# A minibinder against an integron gene cassette protein

The starting design is a helical minibinder of 82 residues that lies across the strands of a bacterial integron gene cassette protein and reaches an adjoining loop. All structures and changes in binding described here come from computation, not measurement.

Target: MKKRVESAIRLILENIGEGWFIILEEPDTEKFVQFAYDEDTGLIFDLPFQALDEDELVRARQVLGEAGVGDEVASIFDSPDGEAIGEQRSFNSMVGSDVEQAVDLVHRVFTYVYGFDDKTRFNVTISC

Starting design: RFYNVIESILKEAGVSDEQAEKIAKEMDKIAEEVLEENKGKGSKAQINADLISKFFKALRKNGETGLSMALLPIHRYVVFNQ

Here is the predicted structure of the unmutated complex.
């Protein structure tokens, strides 16, 4: 698992043109981890709360919290001066060019949040 | 359907009122077209990647660079509220 993830991340970083978004997804369950790429900051790890069920969220708080990744909260408004109509939350971290940290975060989520093993397949989708 | 939320996120990120209205209209149209074209086909990951690529191009087309922080909340909202 980690070796395949590392190879994917390194290949993307070496061949980045306008690679803005990277999704690693198990195709049967559609469970995923994603990164954005920004020229100024590099890789940004992102795992939206809406992608997780309740027990996955509990495990994610613990496992990602141990790696120093907390949650970010944003209020949703449907008018500039209106009341909030909801919230968005995600585990978000600026990884930059630290490939080892990016691999570690993916491994933590796939193994300990989703319960995948070393034989679990995943697809890599790149947006540019 | 997504216009008001997209516009609000853009304004919160510091985009002028005039530009936020213009870009939000473009992104709302993009979201509706991409989601309809892929209804019942394609993987969610491919659809999500297509959305953010086109949202980014809409920002660049309108001279808004360095708004990657606004792209993530906009993309999340569209993906999870379709």
């Amino acid at each position: 698992m980690k070796k395949r993830v590392e190879s994917a991340i390194r290949l993307i970083l070496e061949n980045i043109g306008e690679g803005w978004f990277i999704i690693l997804e198990e195709p049967d369950t559609e469970k995923f981890v994603q990164f954005a790429y920004d020229e100024d900051t590099g890789l940004i790890f992102d795992l939206p709360f809406q992608a997780l069920d309740e027990d996955e969220l509990v495990r994610a708080r613990q496992v990602l919290g141990e790696a120093g990744v907390g949650d970010e909260v944003a209020s949703i408004f449907d008018s500039p001066d209106g009341e909030a109509i909801g919230e968005q939350r995600s585990f978000n971290s600026m990884v930059g060019s630290d490939v080892e940290q990016a691999v570690d975060l993916v491994h933590r989520v796939f193994t300990y949040v989703y319960g995948f093993d070393d034989k679990t397949r995943f697809n890599v989708t790149i947006s540019c | 359907r997504f216009y008001n939320v997209i516009e609000s996120i853009l304004k919160e990120a510091g985009v002028s009122d005039e530009q936020a209205e213009k870009i939000a209209k473009e992104m709302d149209k993009i979201a509706e077209e991409v989601l309809e074209e892929n209804k019942g086909k394609g993987s969610k990951a491919q659809i999500n990647a297509d959305l953010i690529s086109k949202f980014f191009k809409a920002l660049r087309k309108n001279g808004e660079t360095g708004l990657s922080m606004a792209l993530l909340p906009i993309h999340r909202y569209v993906v999870f509220n379709q």

Binder helix 1 meets the target loop around Phe77 and Asp78. Helix 3 covers target Phe21, Ile23 and Ser127, while helix 4 runs past target Asp38, Asp46 and Pro48. Each design mutates the parent sequence, meaning the best binder so far.

## Helices 3 and 4 and the neighboring loop

Problem 1. What happens on mutating phenylalanine 80 to tyrosine?

Solution. Predicted binding is weaker. Phe80 rests against target Pro48 and Gln50, and the mutant cannot be placed reliably. The added hydroxyl may be poorly accommodated there.

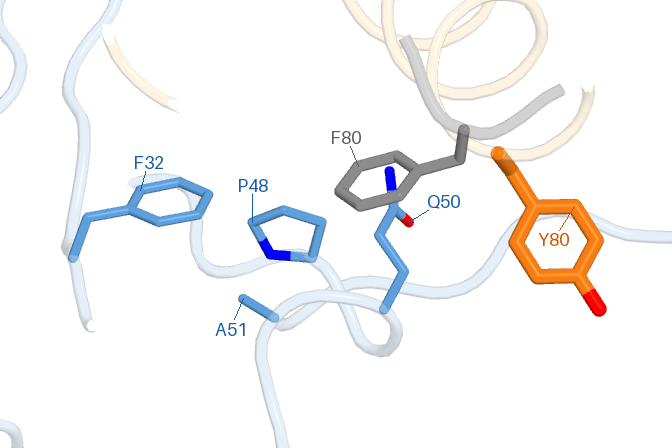
Phenylalanine 80 to tyrosine near target Pro48 and Gln50, with the old side chain gray, the new one orange and target residues blue. Here and below, any dashes link polar atoms that lie close in one sampled model; the discussion ignores those that don't recur across predictions.

Problem 2. What if serine 68 to alanine accompanies phenylalanine 80 to tyrosine?

Solution. The pair is predicted to be very damaging, and its pose is uncertain. Alanine cannot make Ser68's hydrogen bond to target Asp38, which may explain the larger loss than with Tyr80 alone.

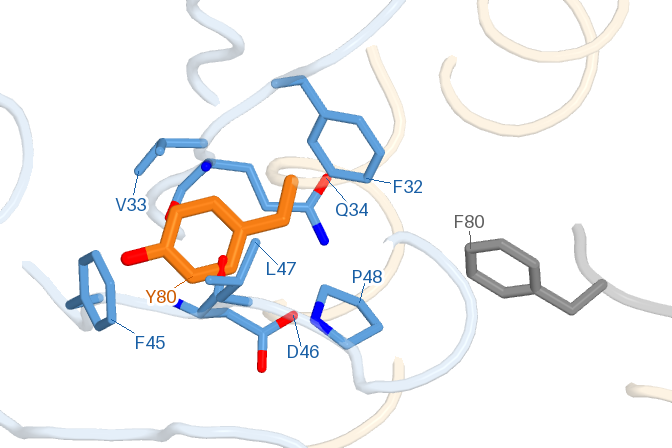
Phenylalanine 80 to tyrosine, with target Phe32, Asp46 and Pro48.

Problem 3. How do alanine 49 to glutamine, serine 53 to lysine and phenylalanine 56 to valine fare?

Solution. They come out far behind in the prediction, with no dependable pose. In the parent sequence, Ala49's backbone hydrogen-bonds to target Ser127, Ser53 bonds to the backbone of target Cys128, and Phe56 has no lasting contact. Longer side chains may crowd this close approach.

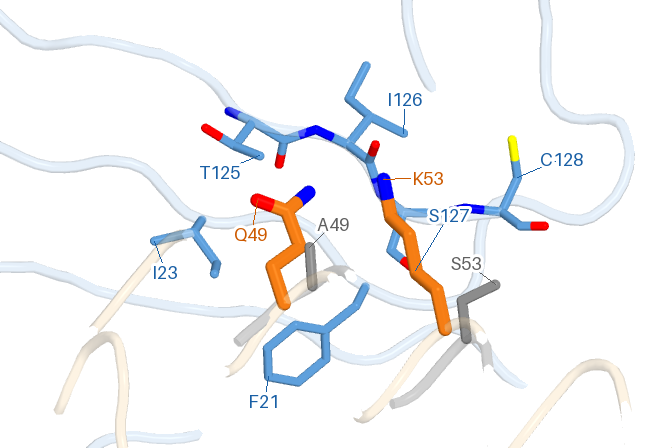
Alanine 49 to glutamine and serine 53 to lysine, near target Ser127 and Cys128.

Problem 4. What follows from asparagine 4 to histidine with phenylalanine 80 to serine?

Solution. This design is predicted to bind worse, and its placement is unclear. Asn4 originally touches target Asp78. Serine probably covers target Pro48 less well than a ring does, though either mutation could be responsible.

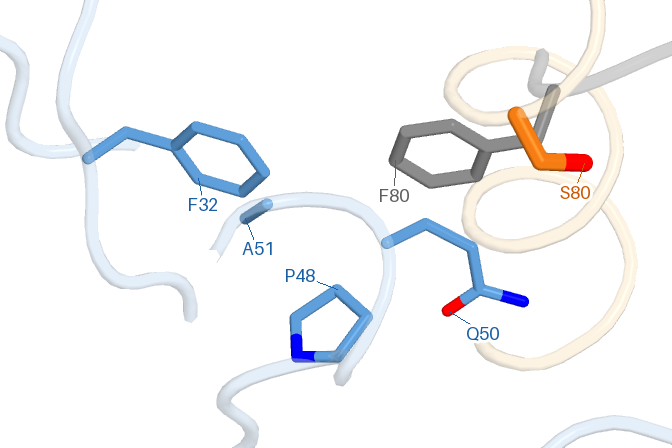
Phenylalanine 80 to serine beside target Pro48 and Gln50.

Problem 5. What is the effect of lysine 44 to asparagine, alanine 45 to asparagine and alanine 49 to serine?

Solution. It is computed to be strongly unfavorable, leaving no trustworthy pose. Asparagine cannot keep Lys44's salt bridge to target Glu30, and polar groups replace the methyls lying against target Ile23 and Ser127. The individual costs cannot be separated.

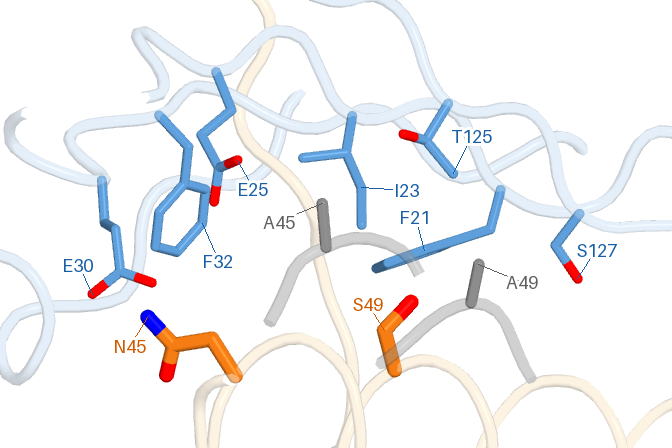
Alanine 45 to asparagine and alanine 49 to serine, near target Ile23 and Ser127.

Problem 6. How does phenylalanine 80 to asparagine compare with the parent sequence?

Solution. It is predicted to be damaging, and the new contacts are unresolved. With tyrosine and serine also in weaker designs, the patch at target Pro48 and Gln50 seems to prefer a nonpolar ring.

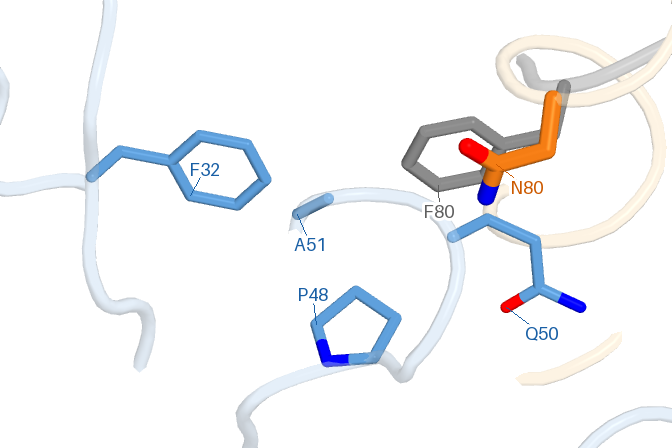
Phenylalanine 80 to asparagine beside target Pro48 and Gln50.

Problem 7. What about serine 8 to threonine with leucine 72 to tyrosine?

Solution. Predicted binding is weaker, without a settled pose. Ser8 hydrogen-bonds to the backbone of target Phe77, and Leu72 sits on target Ala36. Either site may lack room for extra bulk.

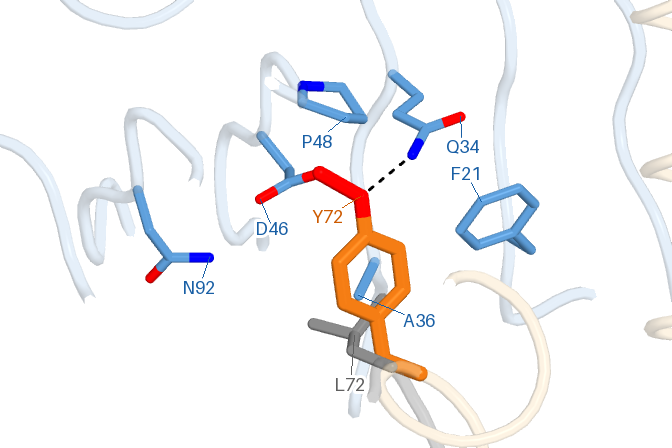
Leucine 72 to tyrosine among target Phe21, Ala36 and Asp46.

## The strand surface around target Phe21

Problem 8. What do alanine 45 to tyrosine and isoleucine 52 to tyrosine do together?

Solution. The design is predicted to bind far better and becomes the parent sequence. Tyr45 extends beyond target Ile23 to Glu25, Glu30 and Phe32, hydrogen-bonding to the Glu30 backbone. Tyr52 keeps isoleucine's contact with target Phe21 and also reaches Ala36. Nearby, binder Asp50 replaces Ala49 as a hydrogen-bond partner of target Ser127. Either ring could supply the gain.

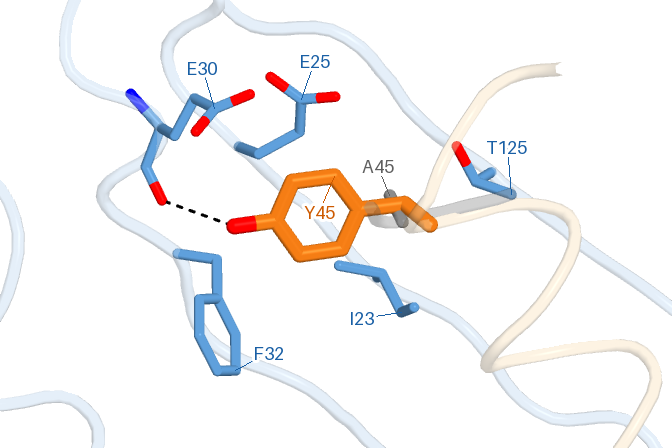
Alanine 45 to tyrosine near target Ile23, Glu25, Glu30 and Phe32.

Problem 9. How do lysine 44 to phenylalanine and arginine 76 to isoleucine fare?

Solution. They are computed to be highly unfavorable, and no reliable pose emerges. Nonpolar side chains cannot form Lys44's salt bridge to target Glu30, Arg76's to target Asp46, or Arg76's hydrogen bonds to target Gln88 and Ser90. Those losses probably contribute.

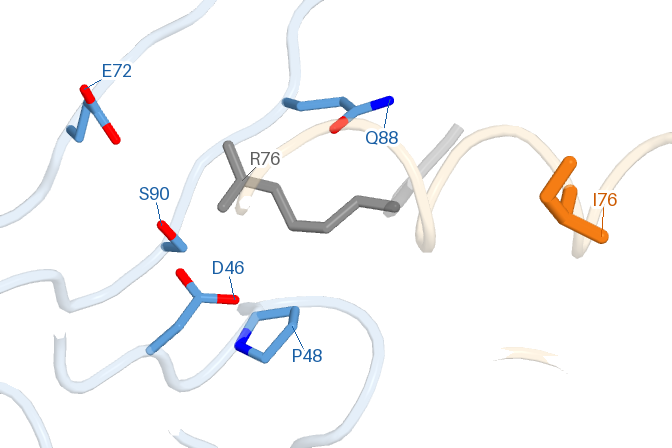
Arginine 76 to isoleucine near target Asp46, Gln88 and Ser90.

Problem 10. What does tyrosine 52 to alanine do?

Solution. Predicted binding is much weaker, and the placement becomes doubtful. A methyl group presumably cannot span target Phe21 and Ala36 as the ring does.

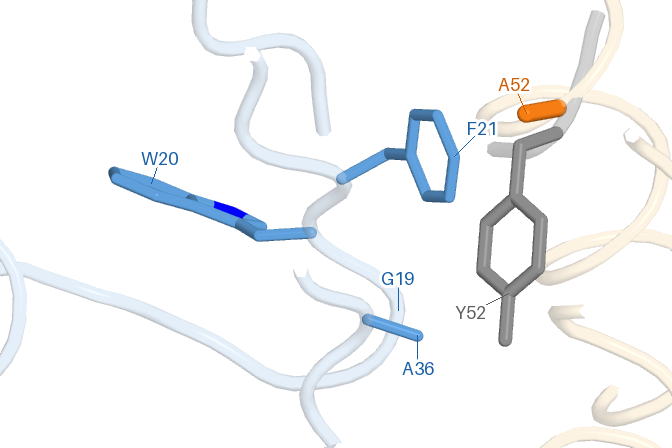
Tyrosine 52 to alanine beside target Phe21 and Ala36.

Problem 11. And tyrosine 52 to phenylalanine with histidine 75 to methionine?

Solution. This pair falls far behind in the prediction, with its pose undetermined. Both original rings touch target Phe21. The missing hydroxyl, the missing histidine ring or both could account for the loss.

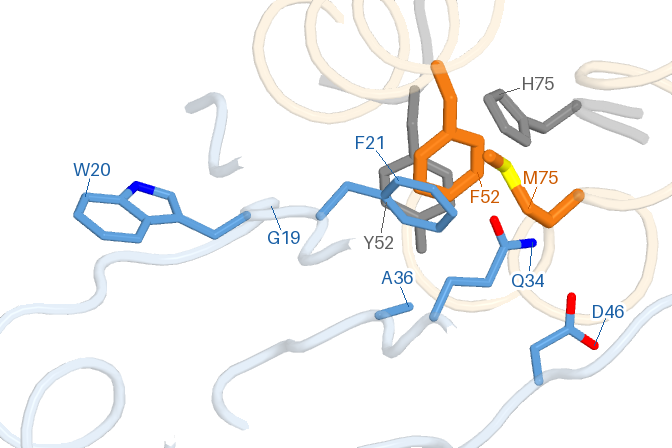
Tyrosine 52 to phenylalanine and histidine 75 to methionine, near target Phe21 and Ala36.

Problem 12. What results from tyrosine 45 to alanine?

Solution. The reversal is predicted to be advantageous and is kept. Ala45 touches just target Ile23 and Thr125, and helix 4 loses contacts with target Ala36 and Gln88, so the contacts do not explain the gain. The parent sequence now differs from the start only by Tyr52, which therefore earns the credit for the earlier improvement.

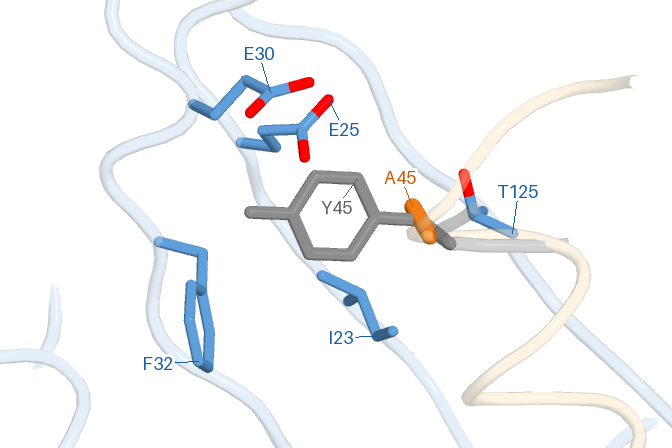
Tyrosine 45 to alanine near target Ile23 and Thr125.

## The target loop and the face under helix 4

Problem 13. What happens with glutamate 12 to arginine in helix 1?

Solution. Predicted binding is stronger, and the mutation carries forward. Glu12 only grazes target Ser75 and Phe77, whereas Arg12 lies against the Phe77 ring. A positive charge may also suit this acidic loop. The gain comes although binder Ser68 loses its hydrogen bond to target Asp38.

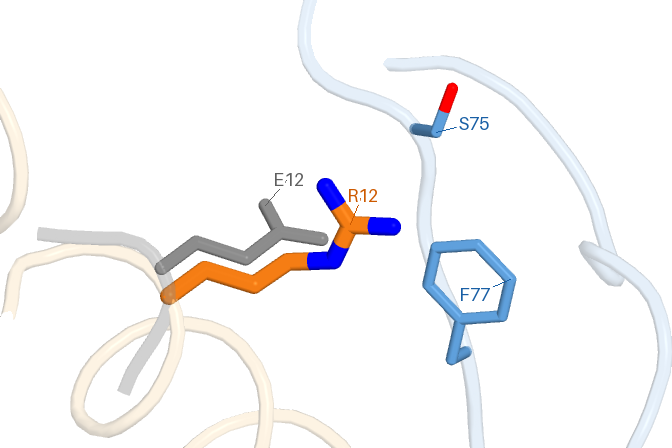
Glutamate 12 to arginine beside target Ser75 and Phe77.

Problem 14. How does methionine 69 to glutamine fare?

Solution. It is predicted to bind worse. Met69 nestles against target Ile44 and Met94, while the polar glutamine merely brushes them and Asn92, suggesting lost hydrophobic packing. Binder Arg76 also gives up a salt bridge to target Glu72.

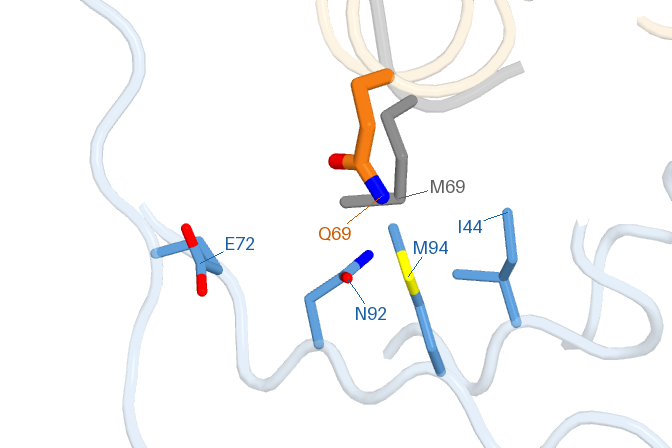
Methionine 69 to glutamine near target Ile44, Asn92 and Met94.

Problem 15. What if lysine 11 to valine and proline 73 to leucine join methionine 69 to glutamine?

Solution. The combination comes out ahead in the prediction and becomes the parent sequence. Val11 meets target Pro80, where lysine had no steady partner. Leu73 extends proline's contact with target Ala74 to Ile76 and Gln88, Gln69 hydrogen-bonds to target Asn92, and Ser68 regains its bond to target Asp38. Because Gln69 alone is unfavorable, the gain probably depends on Val11, Leu73 or both.

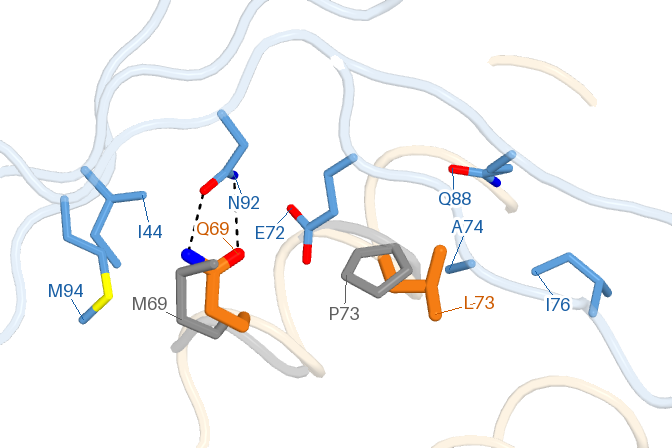
Methionine 69 to glutamine and proline 73 to leucine, near target Ala74, Ile76 and Asn92.

Problem 16. What comes of alanine 45 to valine, leucine 72 to glutamate and tyrosine 77 to phenylalanine?

Solution. They are predicted to be severely damaging, with no credible placement. Ala45 touches target Ile23 and Thr125, Tyr77 touches target Ile76, and Leu72 lies among target Phe21, Ala36, Ile44 and Asp46. Burying glutamate beside that aspartate is a plausible cause, though it is not tested alone.

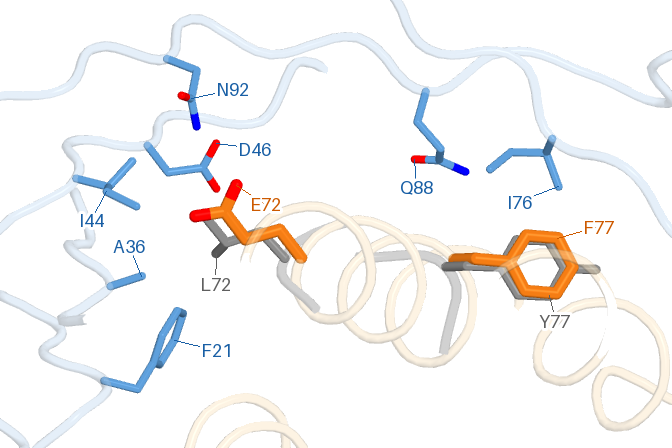
Leucine 72 to glutamate and tyrosine 77 to phenylalanine, near target Phe21, Asp46 and Ile76.

Problem 17. What is the effect of asparagine 48 to isoleucine with arginine 76 to valine?

Solution. Predicted binding is far weaker. Ile48 settles against target Ile23, which asparagine only skims, but Val76 keeps none of arginine's contacts with target Asp46, Pro48, Gln88 and Ser90. Binder Leu72 also leaves target Ala36 and Ile44. Losing the arginine network probably outweighs the new packing.

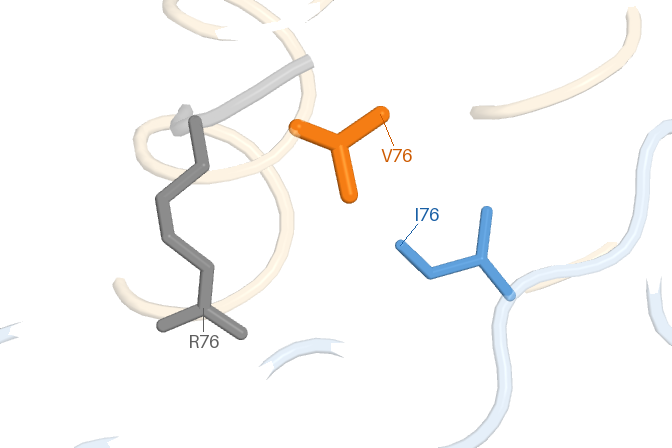
Arginine 76 to valine, shown with target Ile76.

## The whole interface

The best design is that of Problem 15, predicted to bind far better than the start. It carries Val11, Arg12, Tyr52, Gln69 and Leu73.

Final design: RFYNVIESILVRAGVSDEQAEKIAKEMDKIAEEVLEENKGKGSKAQINADLYSKFFKALRKNGETGLSQALLLIHRYVVFNQ

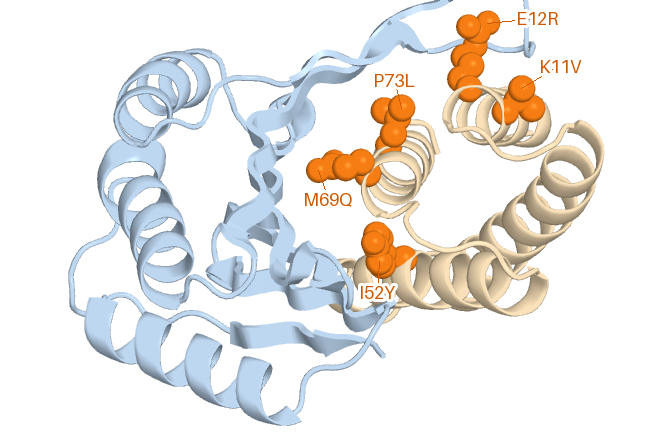
The final complex, with the target pale blue, the binder pale orange and side chains that differ from the start as orange spheres.

The predictions most clearly favor tyrosine at binder position 52, across target Phe21 and Ala36, arginine at 12 against the target loop, and phenylalanine at 80 over target Pro48. Combined mutations suggest keeping Arg76 for target Asp46, Lys44 for target Glu30 and Ser68 for target Asp38, with nonpolar side chains at 11, 72 and 73 and small ones at 49 and 53. At 45, alanine is preferred to tyrosine despite touching less, and glutamine at 69 comes out ahead only alongside Val11 and Leu73. The predictions disfavor shortening Tyr52, making position 80 polar, and designs that put an acid at 72 or replace Arg76 with a nonpolar residue.